# Designing a minibinder against a Panagrolaimus BTB domain-containing protein

The target was a BTB domain-containing protein from Panagrolaimus.

Target sequence: MLFGAWAKKEPIPITAHSYNDFKEFLTFLYLGKCKIDMDNVMAIVDLAESYNVQLLKDKCDQFLTHTDPTPENVFKICETLKIYSLQNALDNLYEYITINAVILLKNQSFLEVKKDVLMDIVKLERLVIKEEDLFDSESLKFFY

Starting binder: NDYREWAILLIQANRTKNLAERKRLRKRLARLAEKIAKEALEQGGDDEDEEMADAFLEIAEEVVAEVEAEEAEEAEAQ

All structures and binding effects here were predicted from computer models of the interface, not measured.

## Helix 3 and the target's Met119

The first trial was L19K/A55E. The binder's Leu19, in helix 2, had no steady target contact, while Ala55, in helix 3, rested against the target's Met119. The pair gave a predicted gain and became the parent. Glu55 formed a salt bridge with the target's Lys123, a plausible source of the gain, though Lys19 may have helped without touching the target.

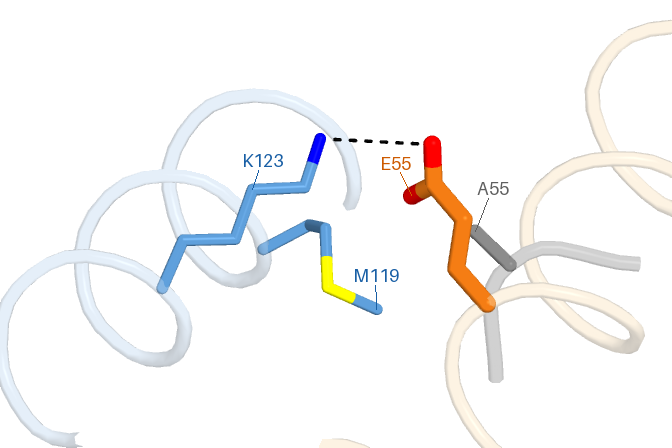
A55E beside target Met119 and Lys123, with the old side chain gray, the new one orange and target residues blue. Dashes in these pictures mark polar contacts in a single prediction; some don't hold up in repeat predictions, and the text doesn't count them.

## The binding face of helix 1

N14H/R26D replaced Asn14, which packed against and hydrogen-bonded to the target's Glu125, and Arg26, a helix 2 residue with no steady contact. The variant ranked far worse and could not be placed reliably on the target. The ring of His14 may have fitted poorly where a small amide had sat.

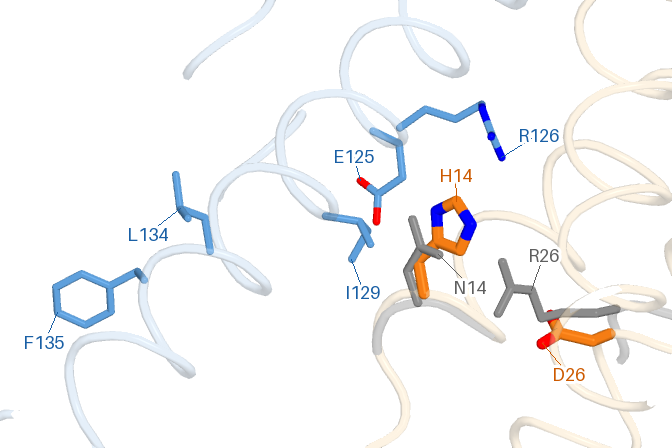
N14H/R26D near target Glu125, Arg126 and Ile129.

R4W/N14D changed Asn14 again, along with Arg4, which lay against the target's Phe110, Leu111 and Val113 and hydrogen-bonded to the backbone of the latter two. This was predicted to be harmful. Trp4 reached additional target residues, Lys115 and Leu118, but lost the bond to Leu111. Asp14 traded the target's Glu125 for Ile129, perhaps because two acids repel.

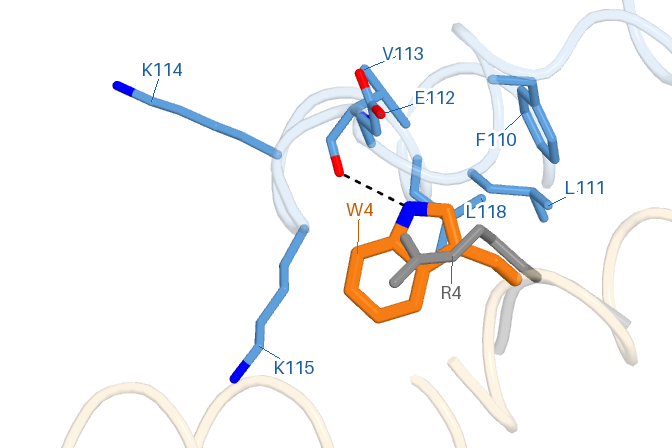
R4W among target Phe110, Leu111, Val113, Lys115 and Leu118.

In R15F/M52F, both old residues touched the target. Arg15 formed a salt bridge with Glu125, hydrogen-bonded to the Thr98 backbone and leaned on Val102, while Met52, in helix 3, packed against Lys115 and Met119. A large predicted loss followed, with no dependable binding mode. Phenylalanine can make neither of arginine's polar bonds, though either substitution could have been responsible.

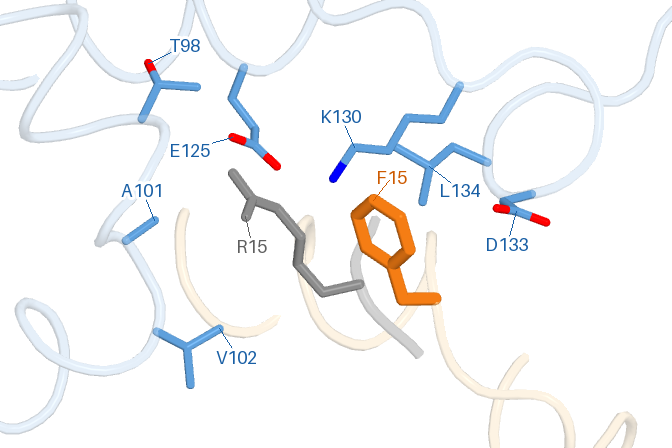
R15F overlaid on the parent's pose, near target Thr98, Val102 and Glu125.

L10K/R15W combined another Arg15 substitution with one at Leu10, which nestled against the target's Val122, Glu125 and Arg126. It ranked far below the parent, and its position on the target was uncertain. The Arg15 salt bridge was no longer possible, and Lys10 probably brought a positive charge close to the target's Arg126.

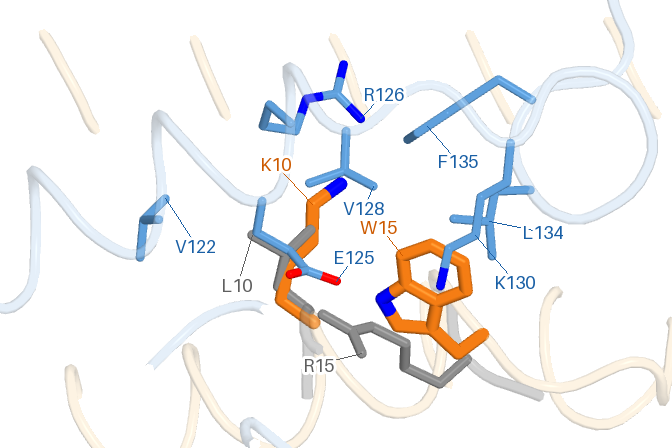
L10K/R15W overlaid on the parent's pose, near target Val122, Glu125 and Arg126.

Y3E/R15Y altered Arg15 together with Tyr3, which lay along the target's Lys115. The pair was predicted to be very damaging, and no convincing complex emerged. Glu3 might have suited a lysine neighbor, but any such benefit apparently could not make up for losing the binder's ring and arginine.

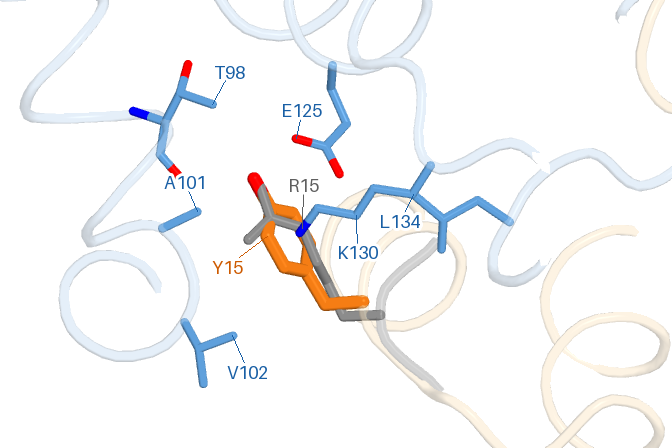
R15Y overlaid on the parent's pose, near target Thr98, Val102 and Glu125.

L10F/L41E put an aromatic ring in place of Leu10 and an acid in place of Leu41, a helix 2 residue without steady target contact. The substitutions were predicted to be tolerated, ranking about level with the parent, which was kept. Phe10 retained leucine's three target partners and added Ile129, while the binder's Glu66 lost its salt bridge to the target's Arg126. Position 10 seemed to have room for a larger nonpolar group.

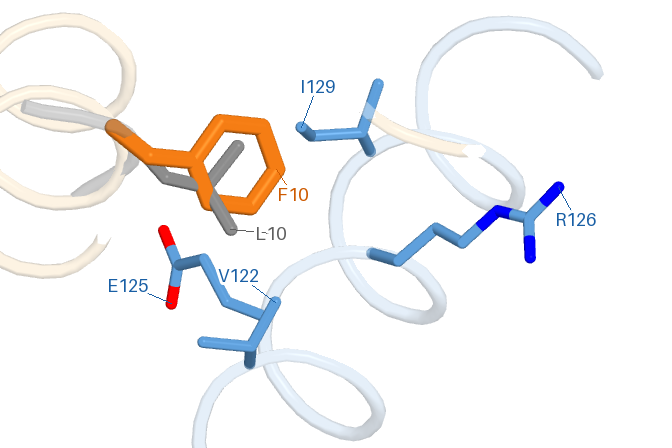
L10F against target Val122, Glu125, Arg126 and Ile129.

## Around the target's Lys115 and Met119

Y3K/E55N replaced Tyr3, the neighbor of the target's Lys115, and Glu55, the partner of its Lys123. The predicted loss was large, and the binder found no clear resting place. Both substitutions made it more positive beside target lysines, which may explain the result.

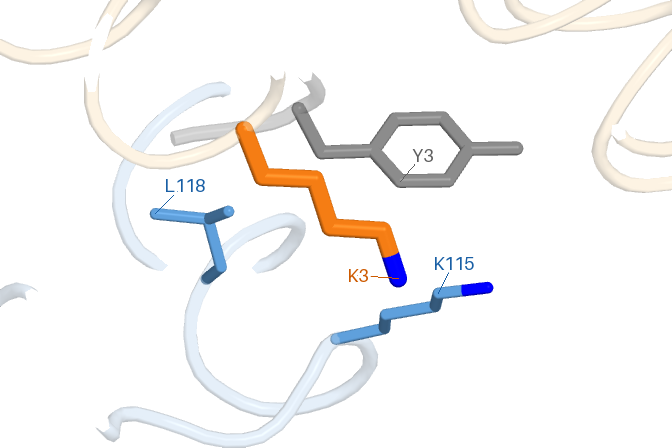
Y3K overlaid on the parent's pose, near target Lys115 and Leu118.

D49N/F56Y made two modest changes in helix 3, where Asp49 had no steady contact and Phe56 packed against the target's Met119. The variant ranked much worse, without a trustworthy pose. Tyr56 may have pushed a hydroxyl into nonpolar packing, or the charge of Asp49 may have mattered from a distance.

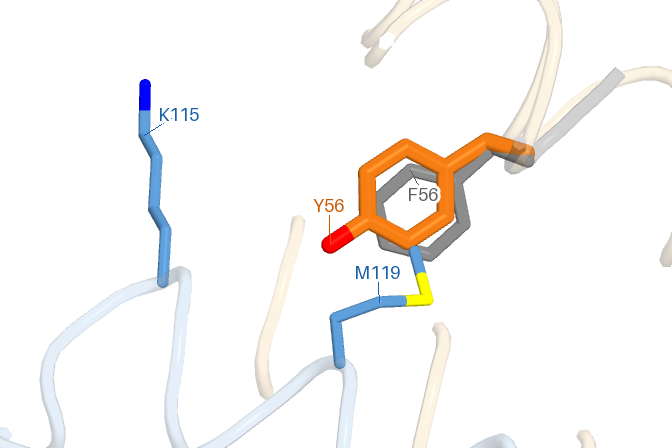
F56Y overlaid on the parent's pose, near target Lys115 and Met119.

## Helix 1 between the target's Glu125 and Phe110

N14S/K17P shortened Asn14, the hydrogen-bond partner of the target's Glu125, and put proline in place of Lys17, a loop residue without steady contact. The result was a predicted loss. Ser14 kept the hydrogen bond and also touched the target's Ile129, so that bond alone did not secure the ranking. The binder's Arg4 lost contact with the target's Phe110, and the proline may have strained the loop.

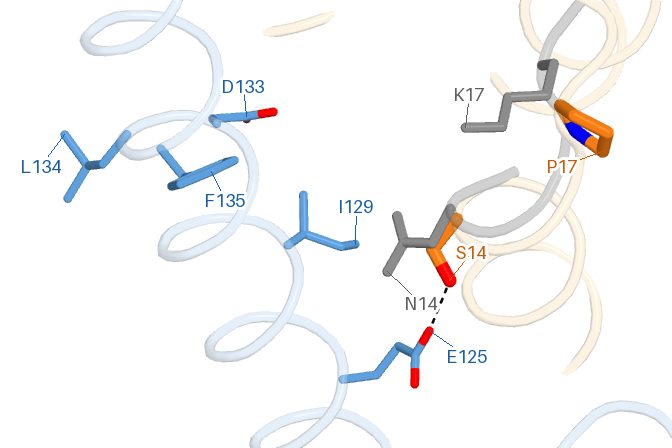
N14S/K17P near target Glu125 and Ile129.

N14Y changed that same asparagine on its own, and it ranked worse. The binder adopted a different pose, with Tyr14 against the target's Val122 and Lys123. The original site beside Glu125 probably could not accommodate the ring.

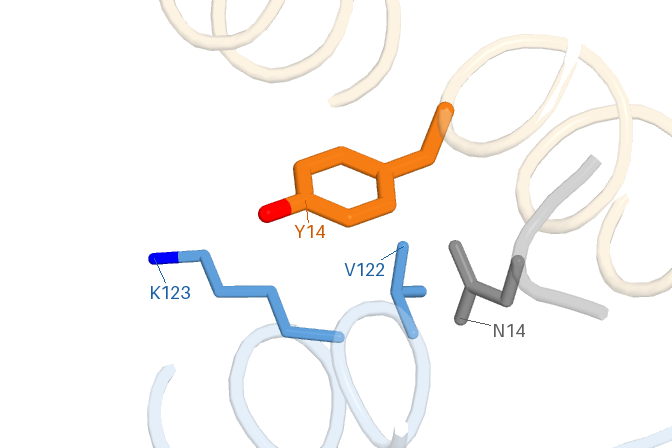
N14Y near target Val122 and Lys123, with the parent binder overlaid on the variant's pose.

I8T/R26D replaced Ile8, which packed against the target's Leu105 and Phe110, and the noncontacting Arg26. This was predicted to be damaging. Thr8 only grazed those two target residues, suggesting that it was too small and polar for the patch. Asp26 made no steady contact, and because this complex still had a defined pose, His14 looked the likelier cause of the larger loss with N14H/R26D.

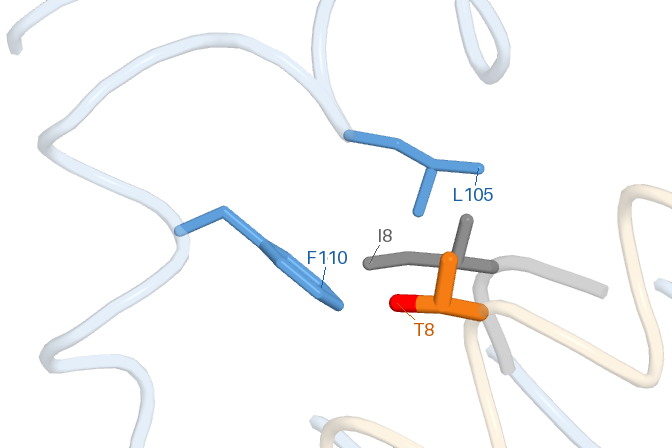
I8T beside target Leu105 and Phe110.

I11H/E55L changed Ile11, seated against the target's Leu105 and Glu125, and Glu55, paired with its Lys123. The variant ranked far worse, and its placement was unresolved. Putting a polar ring in a nonpolar position and removing a salt bridge could each have contributed.

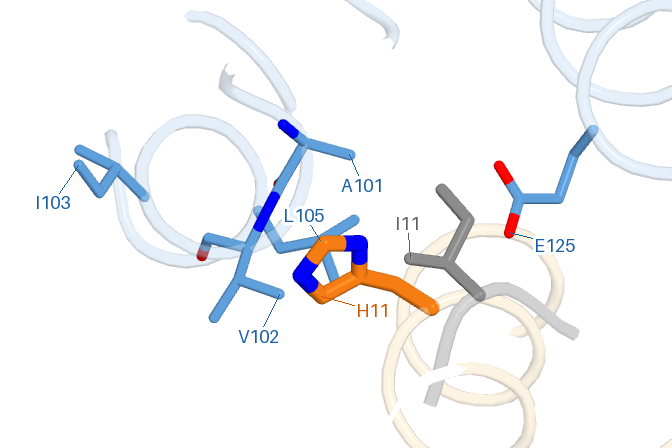
I11H overlaid on the parent's pose, near target Ala101, Leu105 and Glu125.

R4K swapped one positive residue for another where Arg4 met the target's Phe110, Leu111 and Val113. It was predicted to be harmless but no advance, so the parent stayed. Lys4 gave up the Phe110 contact yet kept both hydrogen bonds to the target backbone, suggesting that arginine's guanidinium group was dispensable.

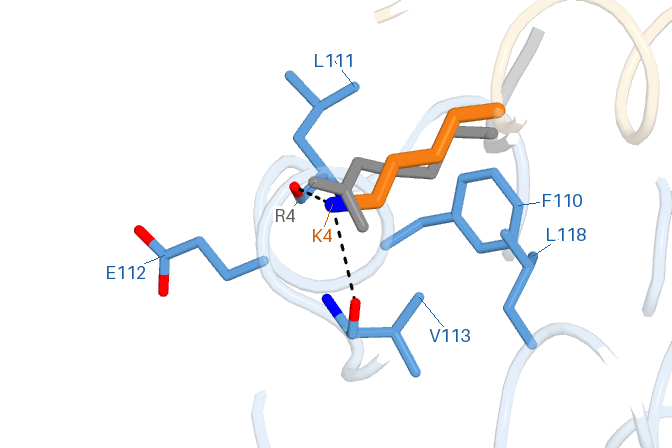
R4K beside target Phe110, Leu111 and Val113.

## The salt bridges

R15G/E55D removed the Arg15 side chain, which bridged to the target's Glu125, and shortened Glu55, which bridged to its Lys123. A heavy predicted loss resulted, with no reliable complex. Glycine offers no side-chain contacts and tends to weaken helices, while aspartate may have lacked the necessary reach.

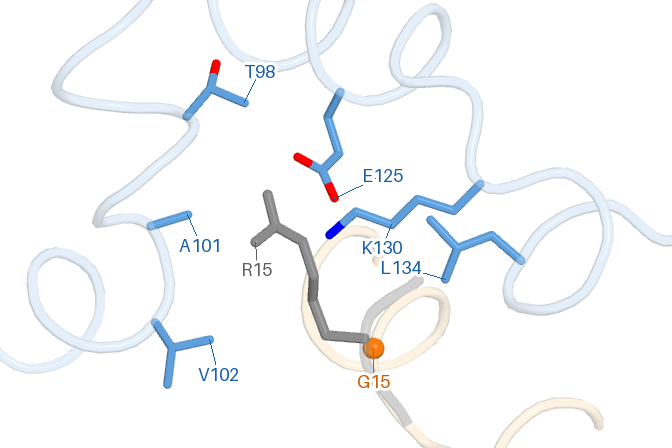
R15G overlaid on the parent's pose, near target Thr98, Val102 and Glu125.

R22L/E62L placed leucines at Arg22, a helix 2 residue with no steady contact, and Glu62, which formed a salt bridge from helix 3 to the target's Arg126. The pair was predicted to be very harmful and left the pose in doubt. Depriving Arg126 of an acidic partner was the most direct explanation.

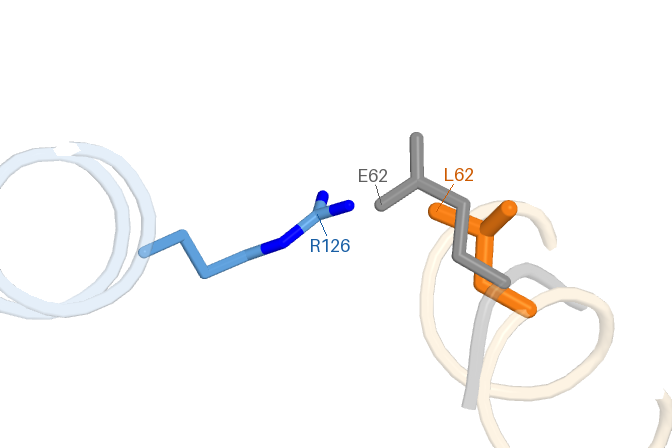
E62L near target Arg126.

N14R/E62D lengthened the binder residue bonded to the target's Glu125 and shortened the one paired with its Arg126. It ranked much worse, with no credible binding mode. Despite complementary charges, Arg14 may have been too bulky or Asp62 too short.

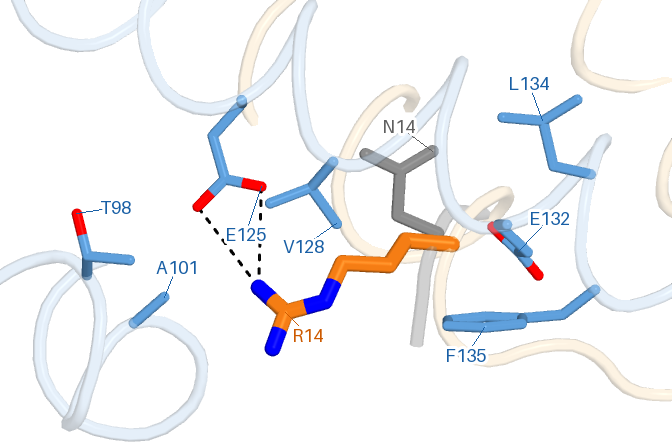
N14R near target Glu125, Val128 and Glu132.

## Position 4 and helix 2

R4H introduced a compact ring where Arg4 packed against the target's Phe110, Leu111 and Val113. It was predicted to be advantageous and became the parent. His4 kept both backbone hydrogen bonds and packed against the target's Leu111 and Leu118, while the binder's Ala7 gained contact with the target's Phe110. Histidine may have fitted more snugly than flexible arginine or lysine, without sacrificing a hydrogen bond as tryptophan had.

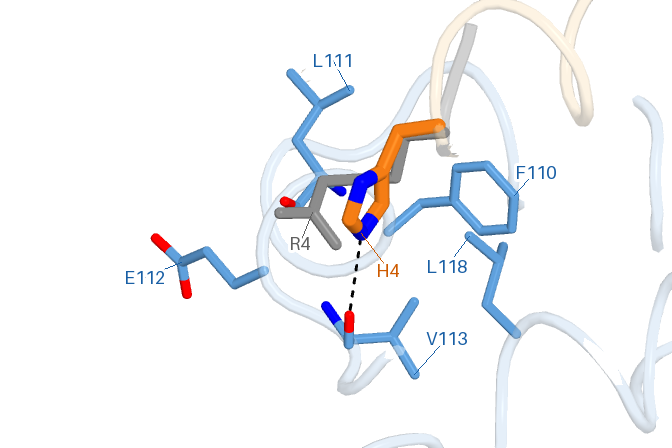
R4H among target Phe110, Leu111, Val113 and Leu118.

E34K/L41E changed two helix 2 residues, neither in steady contact with the target. The variant ranked better and was carried forward. Lys34 and Glu41 also stayed off the interface, although the binder's Val63 now touched the target's Arg126. The contacts did not clearly explain the gain, and L41E had earlier accompanied L10F with no net change.

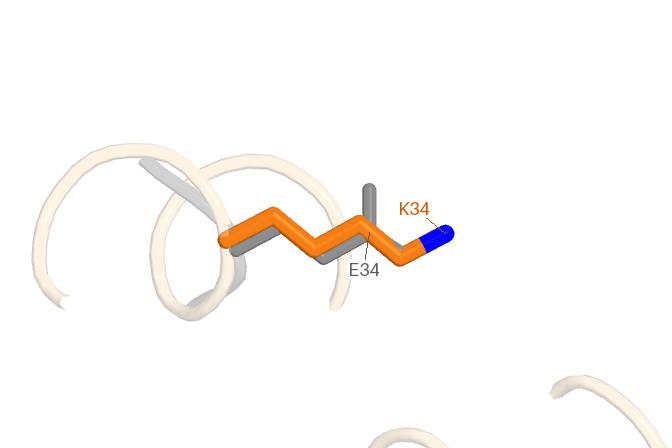
E34K, with no target residue close enough to be drawn.

## The interface as a whole

The best design carried R4H/L19K/E34K/L41E/A55E. It ranked far better than the start, and its interface was predicted with confidence.

Final binder: NDYHEWAILLIQANRTKNKAERKRLRKRLARLAKKIAKEAEEQGGDDEDEEMADEFLEIAEEVVAEVEAEEAEEAEAQ

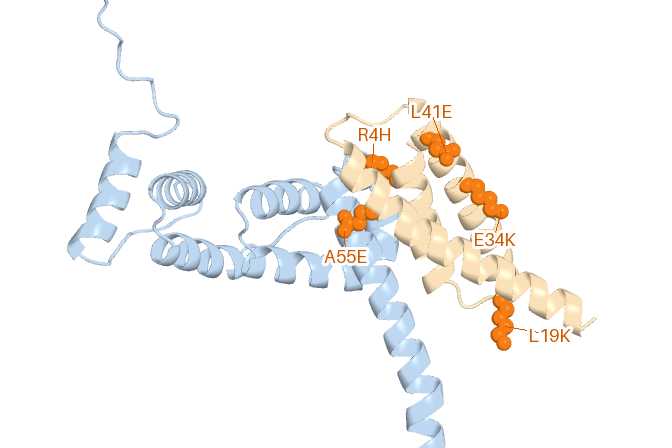
The final complex, with the target pale blue, the binder pale orange and side chains that differ from the start shown as orange spheres.

The predictions favored a largely nonpolar helix 1 face, with the binder's Trp6, Ala7, Ile8, Leu10 and Ile11 covering the target's Leu105, Phe110, Leu118 and Val122. At one end, histidine was preferred at position 4, bonded to the backbone of the target's Leu111 and Val113. At the other, Asn14 and Arg15 engaged the target's Glu125, and every variant replacing either ranked worse.

On helix 3, the models favored Met52 and Phe56 against the target's Met119, and full-length glutamates at 55 and 62 facing its Lys123 and Arg126. They argued against polar residues at binder positions 8 and 11, a positive charge at 10, bulk at 14, removing the ring at 3, and shortening or neutralizing those glutamates. Most of these warnings came from paired substitutions, so the blame assigned to any single position remains an inference.